How does an antibody grip a surface where positive and negative charges sit side by side? On this bacterial HTH hxlR-type domain-containing protein, a helix rich in arginine and glutamate is flanked by small nonpolar patches, so a side chain that suits one neighbour may repel the next.

The target sequence: MVLDHKLVFTADEVYCPVRATLALLGQKWVPHIIYELIGGKRRFNELATVVGGCNSRTLRDRLRALEELEIVSRRIVETMPPWVEYELTSRGRELAQALSGLEAWGRRYMMPPA

The starting antibody Fv: VH: QVQLQESGPGLVKPSETLSLTCTVSGFPVFLSSSHWVRQAPGKGLEWLGVIGPSGTTNYNTPFTSRLTISVDTSKNQFSLKLSSVTAADTAVYYCARSLFLILEHWGQGTLVTVSS VL: EIVLTQSPDFQSVTPKEKVTITCRASQSVGYDLHWYQQKPDQSPKLLIKHVDERLSGIPSRFSGSGSGTDFTLTINSLEAEDAATYYCQQDFYRPWTFGQGTKLEIK

Predicted complex (target, then binder):
């Protein structure tokens, strides 16, 4: 489970919001999904393509977790056939902003050797 | 282990407000979505609504004017208020917690009878 | 609102036989269709999520299939303990809706 009791509580049974945040971001593909939504809304299949390497079952589970935590919103655009779009909420955009330093850090320190 | 338990009066008079509380243990109520579902005697399940971690609510259409779902994070509880009840509101009321928007954890249910 | 219509409403079944319950949605719900079991005087129990994903602890005789508007719950070798009412539920659209239920009895 994404937000398991052991991941969000300290050893002394104290809830820790930093641990909860790290537990969320530590789920495979979650940071990637957030980053790929910074530029705007995307359909499920677009997300599957741009995230890459994430099977549809896993992507669905991650999006449902993010929707439940109100980091991502889901909107039905069409009904025949169904067309669903995902977009960051204001809460999600704040989280993406908090993560923006990782991009700059990566460009400096995660480059191939010259 | 996640557990949910409904509590509240089992008898409510017509035109009054039905009020129930769900006590959640084993998981913080503010990290998941909290739902109410009811079942009239001998009938099927009816989803009433949900409150999310931030307090955002979504109610089933027939209940939008009468239903209030709220959360008390300090007590790890969430509540249901249904105003202007009639005999048609007699049902077993379940609280439920969704995980990945899946209703995996349910309370035992509590029967509420609307009668004079 | 999405109406889920189950068939049959009621079925009396001999143990060890195969049981098939269908659920038809009034509009496509993709793969967002789940199955619950409810025994008398008990709360519903989730069996299968997203059409075919069996929950931990659910016997392998339960399986699900389908997509879009037509879904099936199958019990391959019915056990006496499987006597219950079964519901499908969709969460593709708000409000979330349940089918009317299918009651299985052993005989």
């Amino acid at each position: 489970m994404v937000l398991d009791h052991k991941l969000v509580f300290t050893a002394d049974e104290v809830y820790c919001p930093v641990r909860a945040t790290l537990a969320l971001l530590g789920q495979k593909w979650v940071p990637h999904i957030i980053y790929e939504l910074i530029g705007g809304k995307r359909r499920f299949n677009e997300l599957a393509t741009v995230v890459g390497g994430c099977n549809s079952r896993t992507l669905r589970d991650r999006l449902r977790a993010l929707e439940e935590l109100e980091i991502v919103s889901r909107r039905i655009v069409e009904t025949m056939p169904p067309w669903v779009e995902y977009e960051l909420t204001s809460r999600g955009r704040e989280l993406a902003q908090a993560l923006s330093g990782l991009e700059a850090w990566g460009r400096r320190y995660m480059m191939p050797p010259a | 282990q996640v557990q949910l338990q409904e509590s509240g009066p089992g008898l409510v008079k017509p035109s009054e407000t039905l009020s129930l509380t769900c006590t959640v243990s084993g998981f913080p109520v503010f990290l998941s979505s909290s739902h109410w579902v009811r079942q009239a005697p001998g009938k099927g399940l009816e989803w009433l609504g949900v409150i999310g971690p931030s307090g955002t609510t979504n109610y089933n259409t027939p209940f939008t004017s009468r239903l209030t779902i709220s959360v008390d994070t300090s007590k790890n509880q969430f509540s249901l208020k249904l105003s202007s009840v009639t005999a048609a509101d007699t049902a077993v009321y379940y609280c439920a917690r969704s995980l990945f928007l899946i209703l995996e954890h349910w309370g035992q249910g509590t029967l509420v009878t609307v009668s004079s | 609102e999405i109406v889920l219509t189950q068939s049959p409403d009621f079925q009396s079944v001999t143990p060890k036989e195969k049981v098939t319950i269908t659920c038809r949605a009034s509009q496509s719900v993709g793969y967002d269709l789940h199955w619950y079991q409810q025994k008398p005087d008990q709360s519903p129990k989730l069996l299968i999520k997203h059409v075919d994903e069996r929950l931990s602890g659910i016997p392998s005789r339960f399986s699900g299939s389908g997509s879009g508007t037509d879904f099936t719950l199958t019990i391959n070798s019915l056990e006496a303990e499987d006597a219950a009412t079964y519901y499908c539920q969709q969460d593709f659209y708000r409000p979330w809706t349940f089918g009317q239920g299918t009651k299985l009895e052993i005989k």

Binder residues carry H: for the heavy chain or L: for the light chain, and target residues have no prefix. Numbering runs sequentially along each chain and follows no antibody scheme. Each round makes one or two replacements in the incumbent, the best design so far. However believable they seem, the structures and binding effects described here are computed, not measured.

Q: Round 1 combines H:L31I in CDR-H1 with H:I102Q in CDR-H3. How does the pair fare?

A: It ranks far lower. In the incumbent, H:L31 rests against L3 and Y15, while H:I102 only grazes R64. The variant cannot be placed reliably on the target. Either the altered branching at H:31 or the new polarity at H:102 could be responsible.

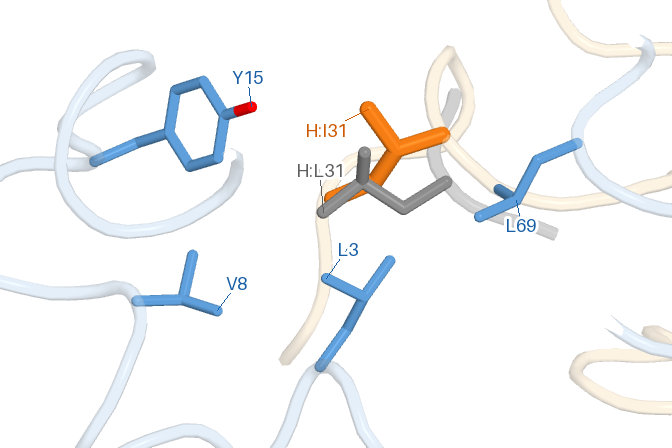
H:L31I near L3 and Y15, with the old side chain gray, the new one orange and target residues blue. Throughout, dashed lines are the polar contacts of just the one model drawn; a bond that most other predictions lack is treated as absent in the text.

Q: What follows in round 2 from H:P53Y in CDR-H2 and L:H34E in CDR-L1?

A: The modelled interface deteriorates. H:P53 lies against E68 and E70, and L:H34 is at the fringe of R64. Tyrosine may be too bulky for the proline's place, but with two replacements and no trustworthy model of the new complex, that is only an inference.

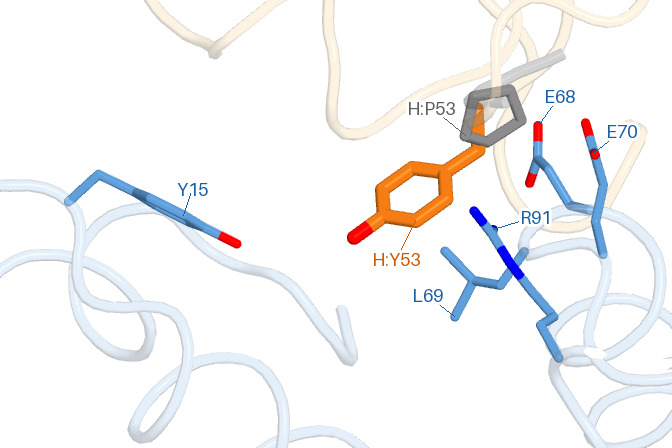
H:P53Y with Y15, E68, L69, E70 and R91.

Q: Round 3 adds a methyl group to CDR-H2 through H:S54T. Does it matter?

A: The ranking hardly moves, and the incumbent stays. Threonine keeps the serine's hydrogen bond to E70 and adds packing against E70 and R91, while L:E53 is no longer close to the like-charged D61. These apparent gains bring no clear benefit.

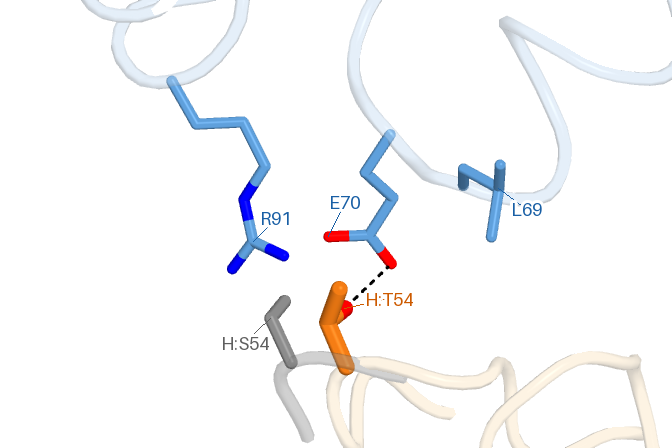
H:S54T beside L69, E70 and R91.

Q: In round 4, H:P53Y comes with H:L101D in CDR-H3. Where does this design rank?

A: Far below the incumbent. H:L101 ordinarily lies against E67 and E68, with its backbone hydrogen-bonded to R64. Aspartate would bring negative charge to two glutamates, a plausible source of repulsion. However, the variant's position is uncertain, and the tyrosine may share the blame.

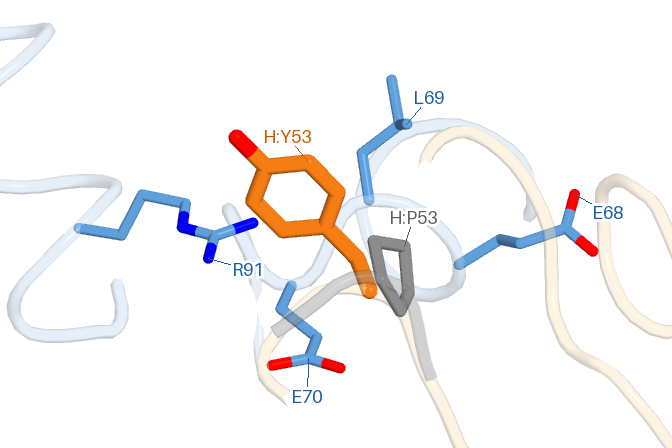
H:P53Y overlaid on the earlier design's pose, near E68, L69, E70 and R91.

Q: Round 5 tries H:R97S alone, at the base of CDR-H3. What happens?

A: The modelled interface deteriorates sharply. H:R97 has no consistent contact with the target, and the variant has no dependable placement, so contacts do not explain the loss. Arginine here often supports the shape of CDR-H3, which serine may fail to do.

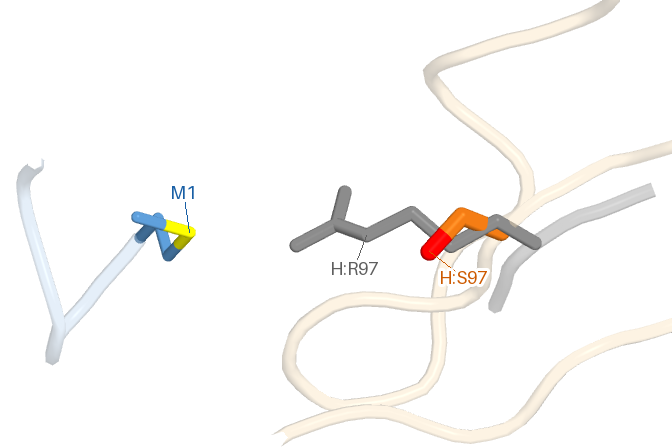
H:R97S with the target's M1.

Q: How does round 6 turn out, with H:N58D in CDR-H2 and H:F100E in CDR-H3?

A: The design ranks much lower. H:F100 touches V2 and A65 and makes backbone hydrogen bonds to R64 and E68, whereas H:N58 has no lasting target partner. The pair removes an aromatic ring and adds two negative charges, but without a credible new complex these effects cannot be separated.

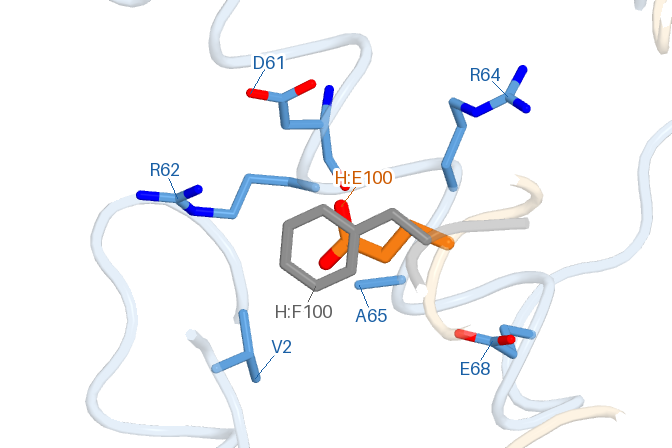
H:F100E superimposed on the earlier design's pose, among V2, D61, R64, A65 and E68.

Q: Round 7 pairs H:F100E with its loop neighbour H:L99I. What is the result?

A: This pair also ranks far lower. H:L99 leans on M1 in the incumbent, so both replacements alter side chains that meet the target's N-terminus. Disturbing them together may be costly, though the variant settles into no clear arrangement and neither replacement is tested alone.

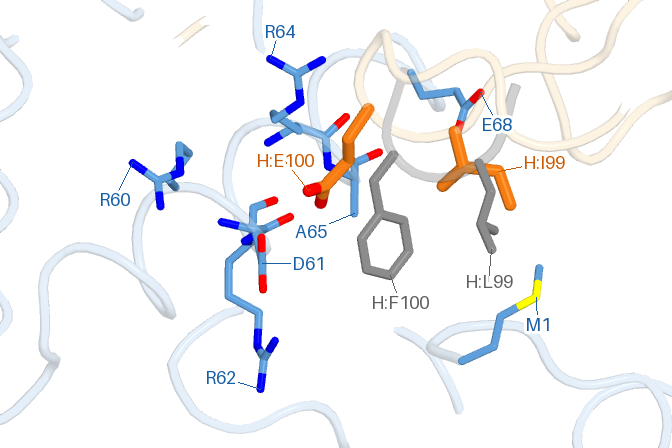
H:F100E and H:L99I laid over the earlier design's pose, with M1, D61, R64, A65 and E68.

Q: What does H:P53V do by itself in CDR-H2, in round 8?

A: The modelled interface improves greatly, and this design becomes the incumbent. Where proline touches E68 and E70, valine packs against L69 and E70 and gains a backbone hydrogen bond to E70. Proline lacks an amide hydrogen and restricts the backbone, so replacing it may allow that bond. Tyrosine would free the backbone too, yet both designs carrying it rank lower. Valine's compact shape may therefore matter, although those designs contain other replacements.

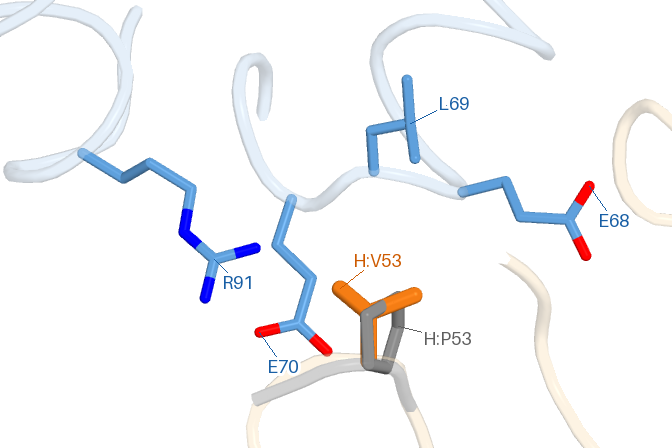
H:P53V beside E68, L69, E70 and R91.

Q: Round 9 makes L:Y31D in CDR-L1 and L:F92Y in CDR-L3. How do they compare with the incumbent?

A: The pair ranks higher, and both are carried forward. L:Y31 scarcely reaches R60, whereas aspartate forms a salt bridge with it, and L:H50 gains a hydrogen bond to the same arginine. L:Y92 retains the backbone bond to R74 and the packing against I76 and V84, but loses P82. Better pairing with R60 is a tempting explanation, though this round isolates neither replacement.

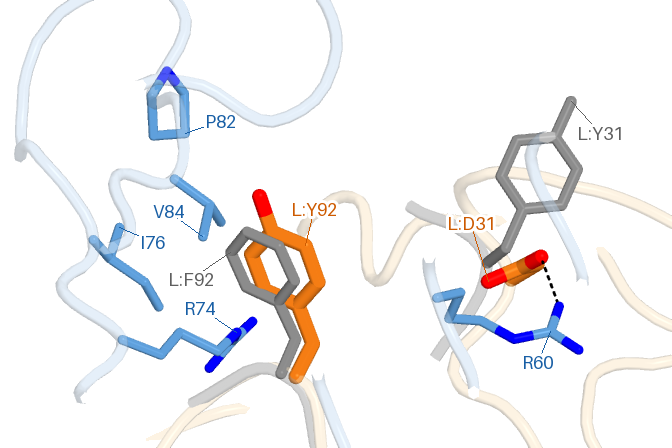
L:Y31D and L:F92Y with R60, R74, I76, P82 and V84.

Q: In round 10, H:G52K in CDR-H2 accompanies H:F100E in CDR-H3. Which way does the ranking go?

A: The design ranks higher and takes over as incumbent. Lysine lies against E70, which glycine hardly reaches, and their charges are complementary, although no salt bridge appears. H:E100 loses V2 and sits near the like-charged D61, but preserves the A65 contact and the backbone bonds to R64 and E68. Elsewhere, L:D31 packs against R60 and L:Y92 against P82.

Thus a replacement found in two much poorer designs is acceptable here. The lysine, the valine now at H:53 or the absence of the earlier partner replacements could account for the difference.

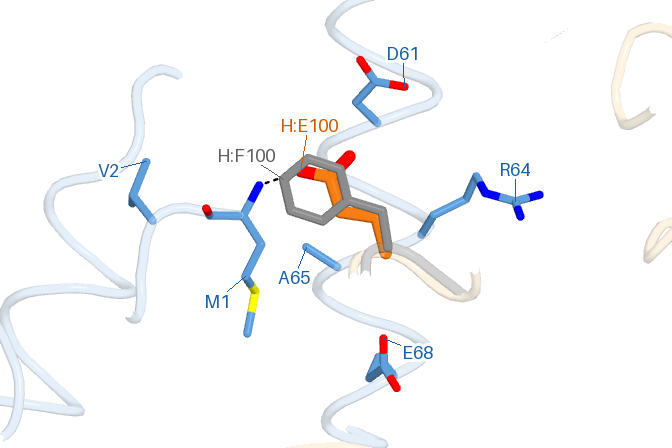
H:F100E among V2, D61, R64, A65 and E68.

Q: Round 11 introduces H:S32R in CDR-H1 and the reversal L:Y92F in CDR-L3. What is the effect?

A: The result is roughly a tie, and neither is kept. Arginine packs against E68, which serine only brushes, but forms no salt bridge. Phenylalanine maintains the contacts with R74, I76 and P82 and adds V84, while L:D31 loses its packing against R60. The tyrosine hydroxyl seems dispensable, unless the two replacements offset each other.

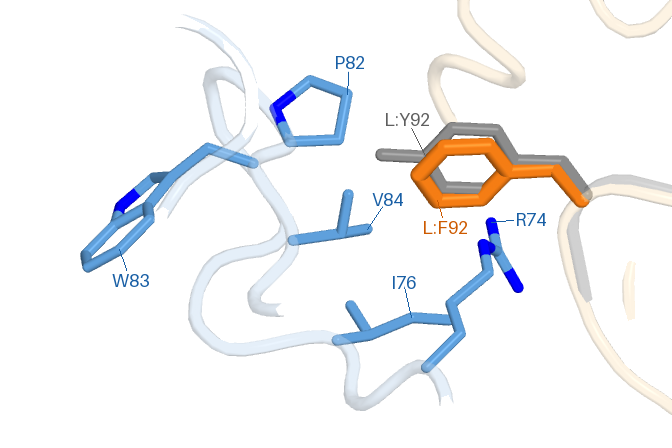
L:Y92F beside R74, I76, P82 and V84.

Q: What comes of H:S32D in CDR-H1 with H:L101R in CDR-H3, in round 12?

A: The modelled interface deteriorates severely. H:D32 finds no stable partner. H:R101 forms a salt bridge with E67, but also brings positive charge close to R64 and R74 and loses leucine's backbone bond to R64. The backbone bonds from H:E100 to R64 and E68, and from H:S33 to E68, disappear too. This disruption probably outweighs the gains, which include a salt bridge between L:D32 and R74.

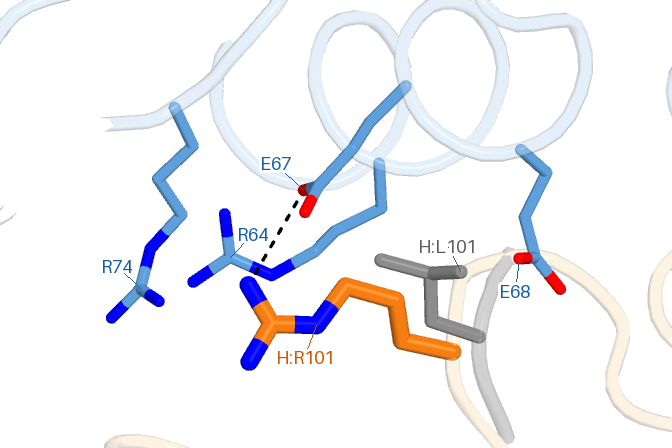
H:L101R among R64, E67, E68 and R74.

Q: Round 13 restores the original CDR-L1 residue with L:D31Y alone. How does it rank?

A: About level with the incumbent, which keeps its aspartate. The salt bridge and packing with R60 vanish, as does the contact between L:Y92 and P82. In this background, then, the salt bridge appears to contribute little, a reason for caution in crediting it with the gain in round 9.

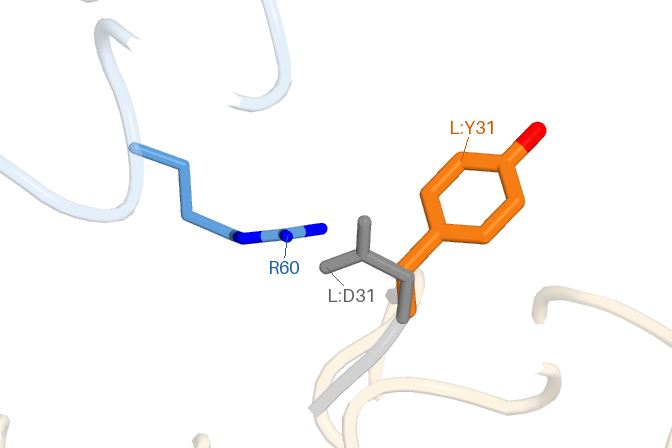
L:D31Y with the target's R60.

Q: In round 14, H:E100S puts a small, neutral side chain into CDR-H3. What changes?

A: The ranking is essentially unchanged, so glutamate stays. Serine removes the like-charge pairing with D61 and touches R64 instead of A65, while H:L99 loses contact with M1. The backbone bonds to R64 and E68 persist, suggesting that they matter more here than the identity of the side chain.

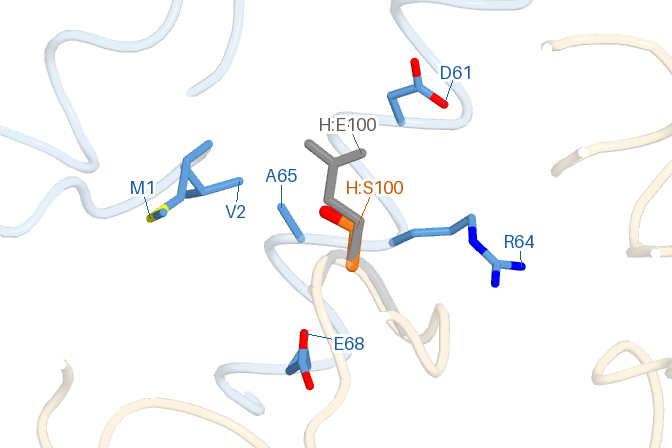
H:E100S near M1, D61, R64, A65 and E68.

Q: Round 15 joins H:S54T in CDR-H2 to H:L101M in CDR-H3. How does this combination do?

A: The modelled interface holds steady, and the incumbent remains. Threonine again preserves hydrogen bonding to E70 and adds packing against E70 and R91. Methionine reproduces leucine's backbone bonds and its contacts with R64, E67 and E68. A flexible nonpolar side chain of similar size seems an adequate substitute.

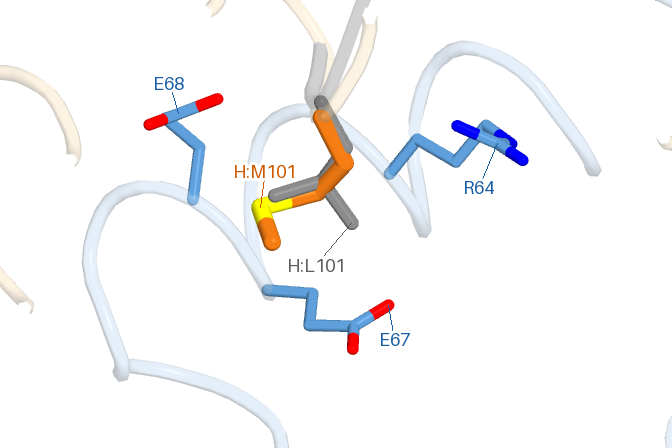
H:L101M beside R64, E67 and E68.

Q: How does round 16 fare, with H:S33K in CDR-H1 and H:L101N in CDR-H3?

A: It ranks far lower and is set aside. Lysine keeps the backbone bond to E68 and adds packing there. Asparagine hydrogen-bonds to E67, but gives up leucine's packing and its backbone bond to R64. H:E100 also loses its backbone bonds, and L:H50 its packing against R60. The resemblance to round 12 suggests that a polar residue at H:101 unsettles the loop, although the lysine may contribute.

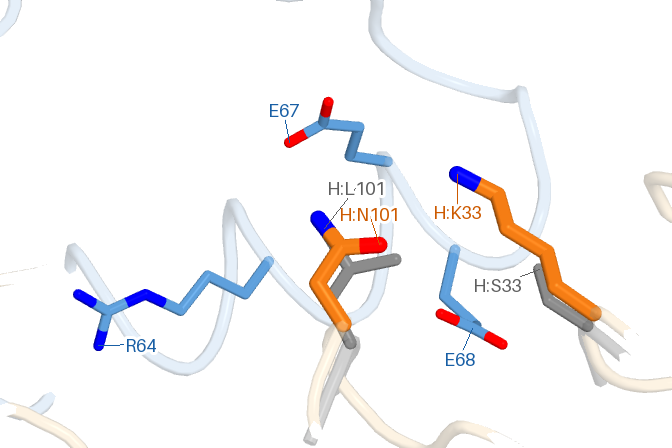
H:L101N and H:S33K with R64, E67 and E68.

The best design overall is the incumbent from round 10, carrying H:G52K, H:P53V, H:F100E, L:Y31D and L:F92Y. It ranks far higher than the start, and its interface is predicted with confidence.

Its sequence: VH: QVQLQESGPGLVKPSETLSLTCTVSGFPVFLSSSHWVRQAPGKGLEWLGVIKVSGTTNYNTPFTSRLTISVDTSKNQFSLKLSSVTAADTAVYYCARSLELILEHWGQGTLVTVSS VL: EIVLTQSPDFQSVTPKEKVTITCRASQSVGDDLHWYQQKPDQSPKLLIKHVDERLSGIPSRFSGSGSGTDFTLTINSLEAEDAATYYCQQDYYRPWTFGQGTKLEIK

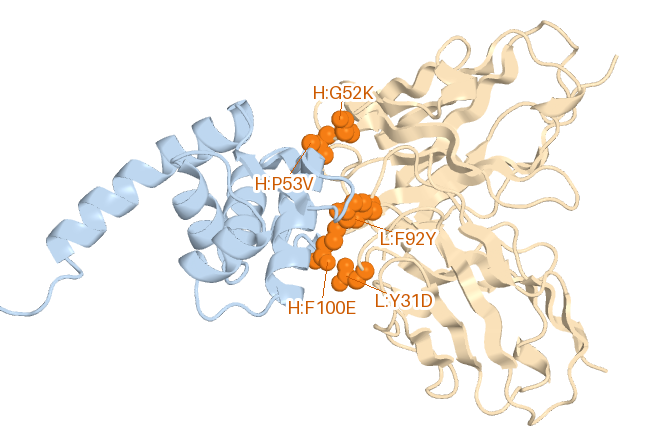
The whole final complex, with the target pale blue, the binder pale orange and side chains that differ from the start as orange spheres.

The predictions favor a binder whose backbone meets the target's charged centre, with H:100 and H:101 bonding to R64 and E68, H:33 to E68, and H:53 and H:54 to E70. Compact valine at H:53 is the only gain traced to a single replacement. H:101 appears to need a nonpolar side chain such as leucine or methionine, presumably to lie along the carbon stems of its charged neighbours. H:54 accepts serine or threonine, while H:100 accommodates phenylalanine, glutamate or serine, depending on its surroundings.

Around this centre, the favored models keep nonpolar CDR-H1 residues against L3, F9 and Y15, and an aromatic ring at L:92 against I76 and P82. Acidic light-chain residues face the arginines, with L:D32 and L:D91 at R64, L:D52 at R57, and L:E53 at R57 and R60, though the extra bridge from L:D31 seems optional. The predictions argue against shortening H:R97 to serine and, on the evidence of paired replacements, against tyrosine at H:53, charged or polar residues at H:101, and altering H:L31 and H:I102 together. Above all, they disfavor gaining a side-chain bond at the expense of the backbone bonds of CDR-H3.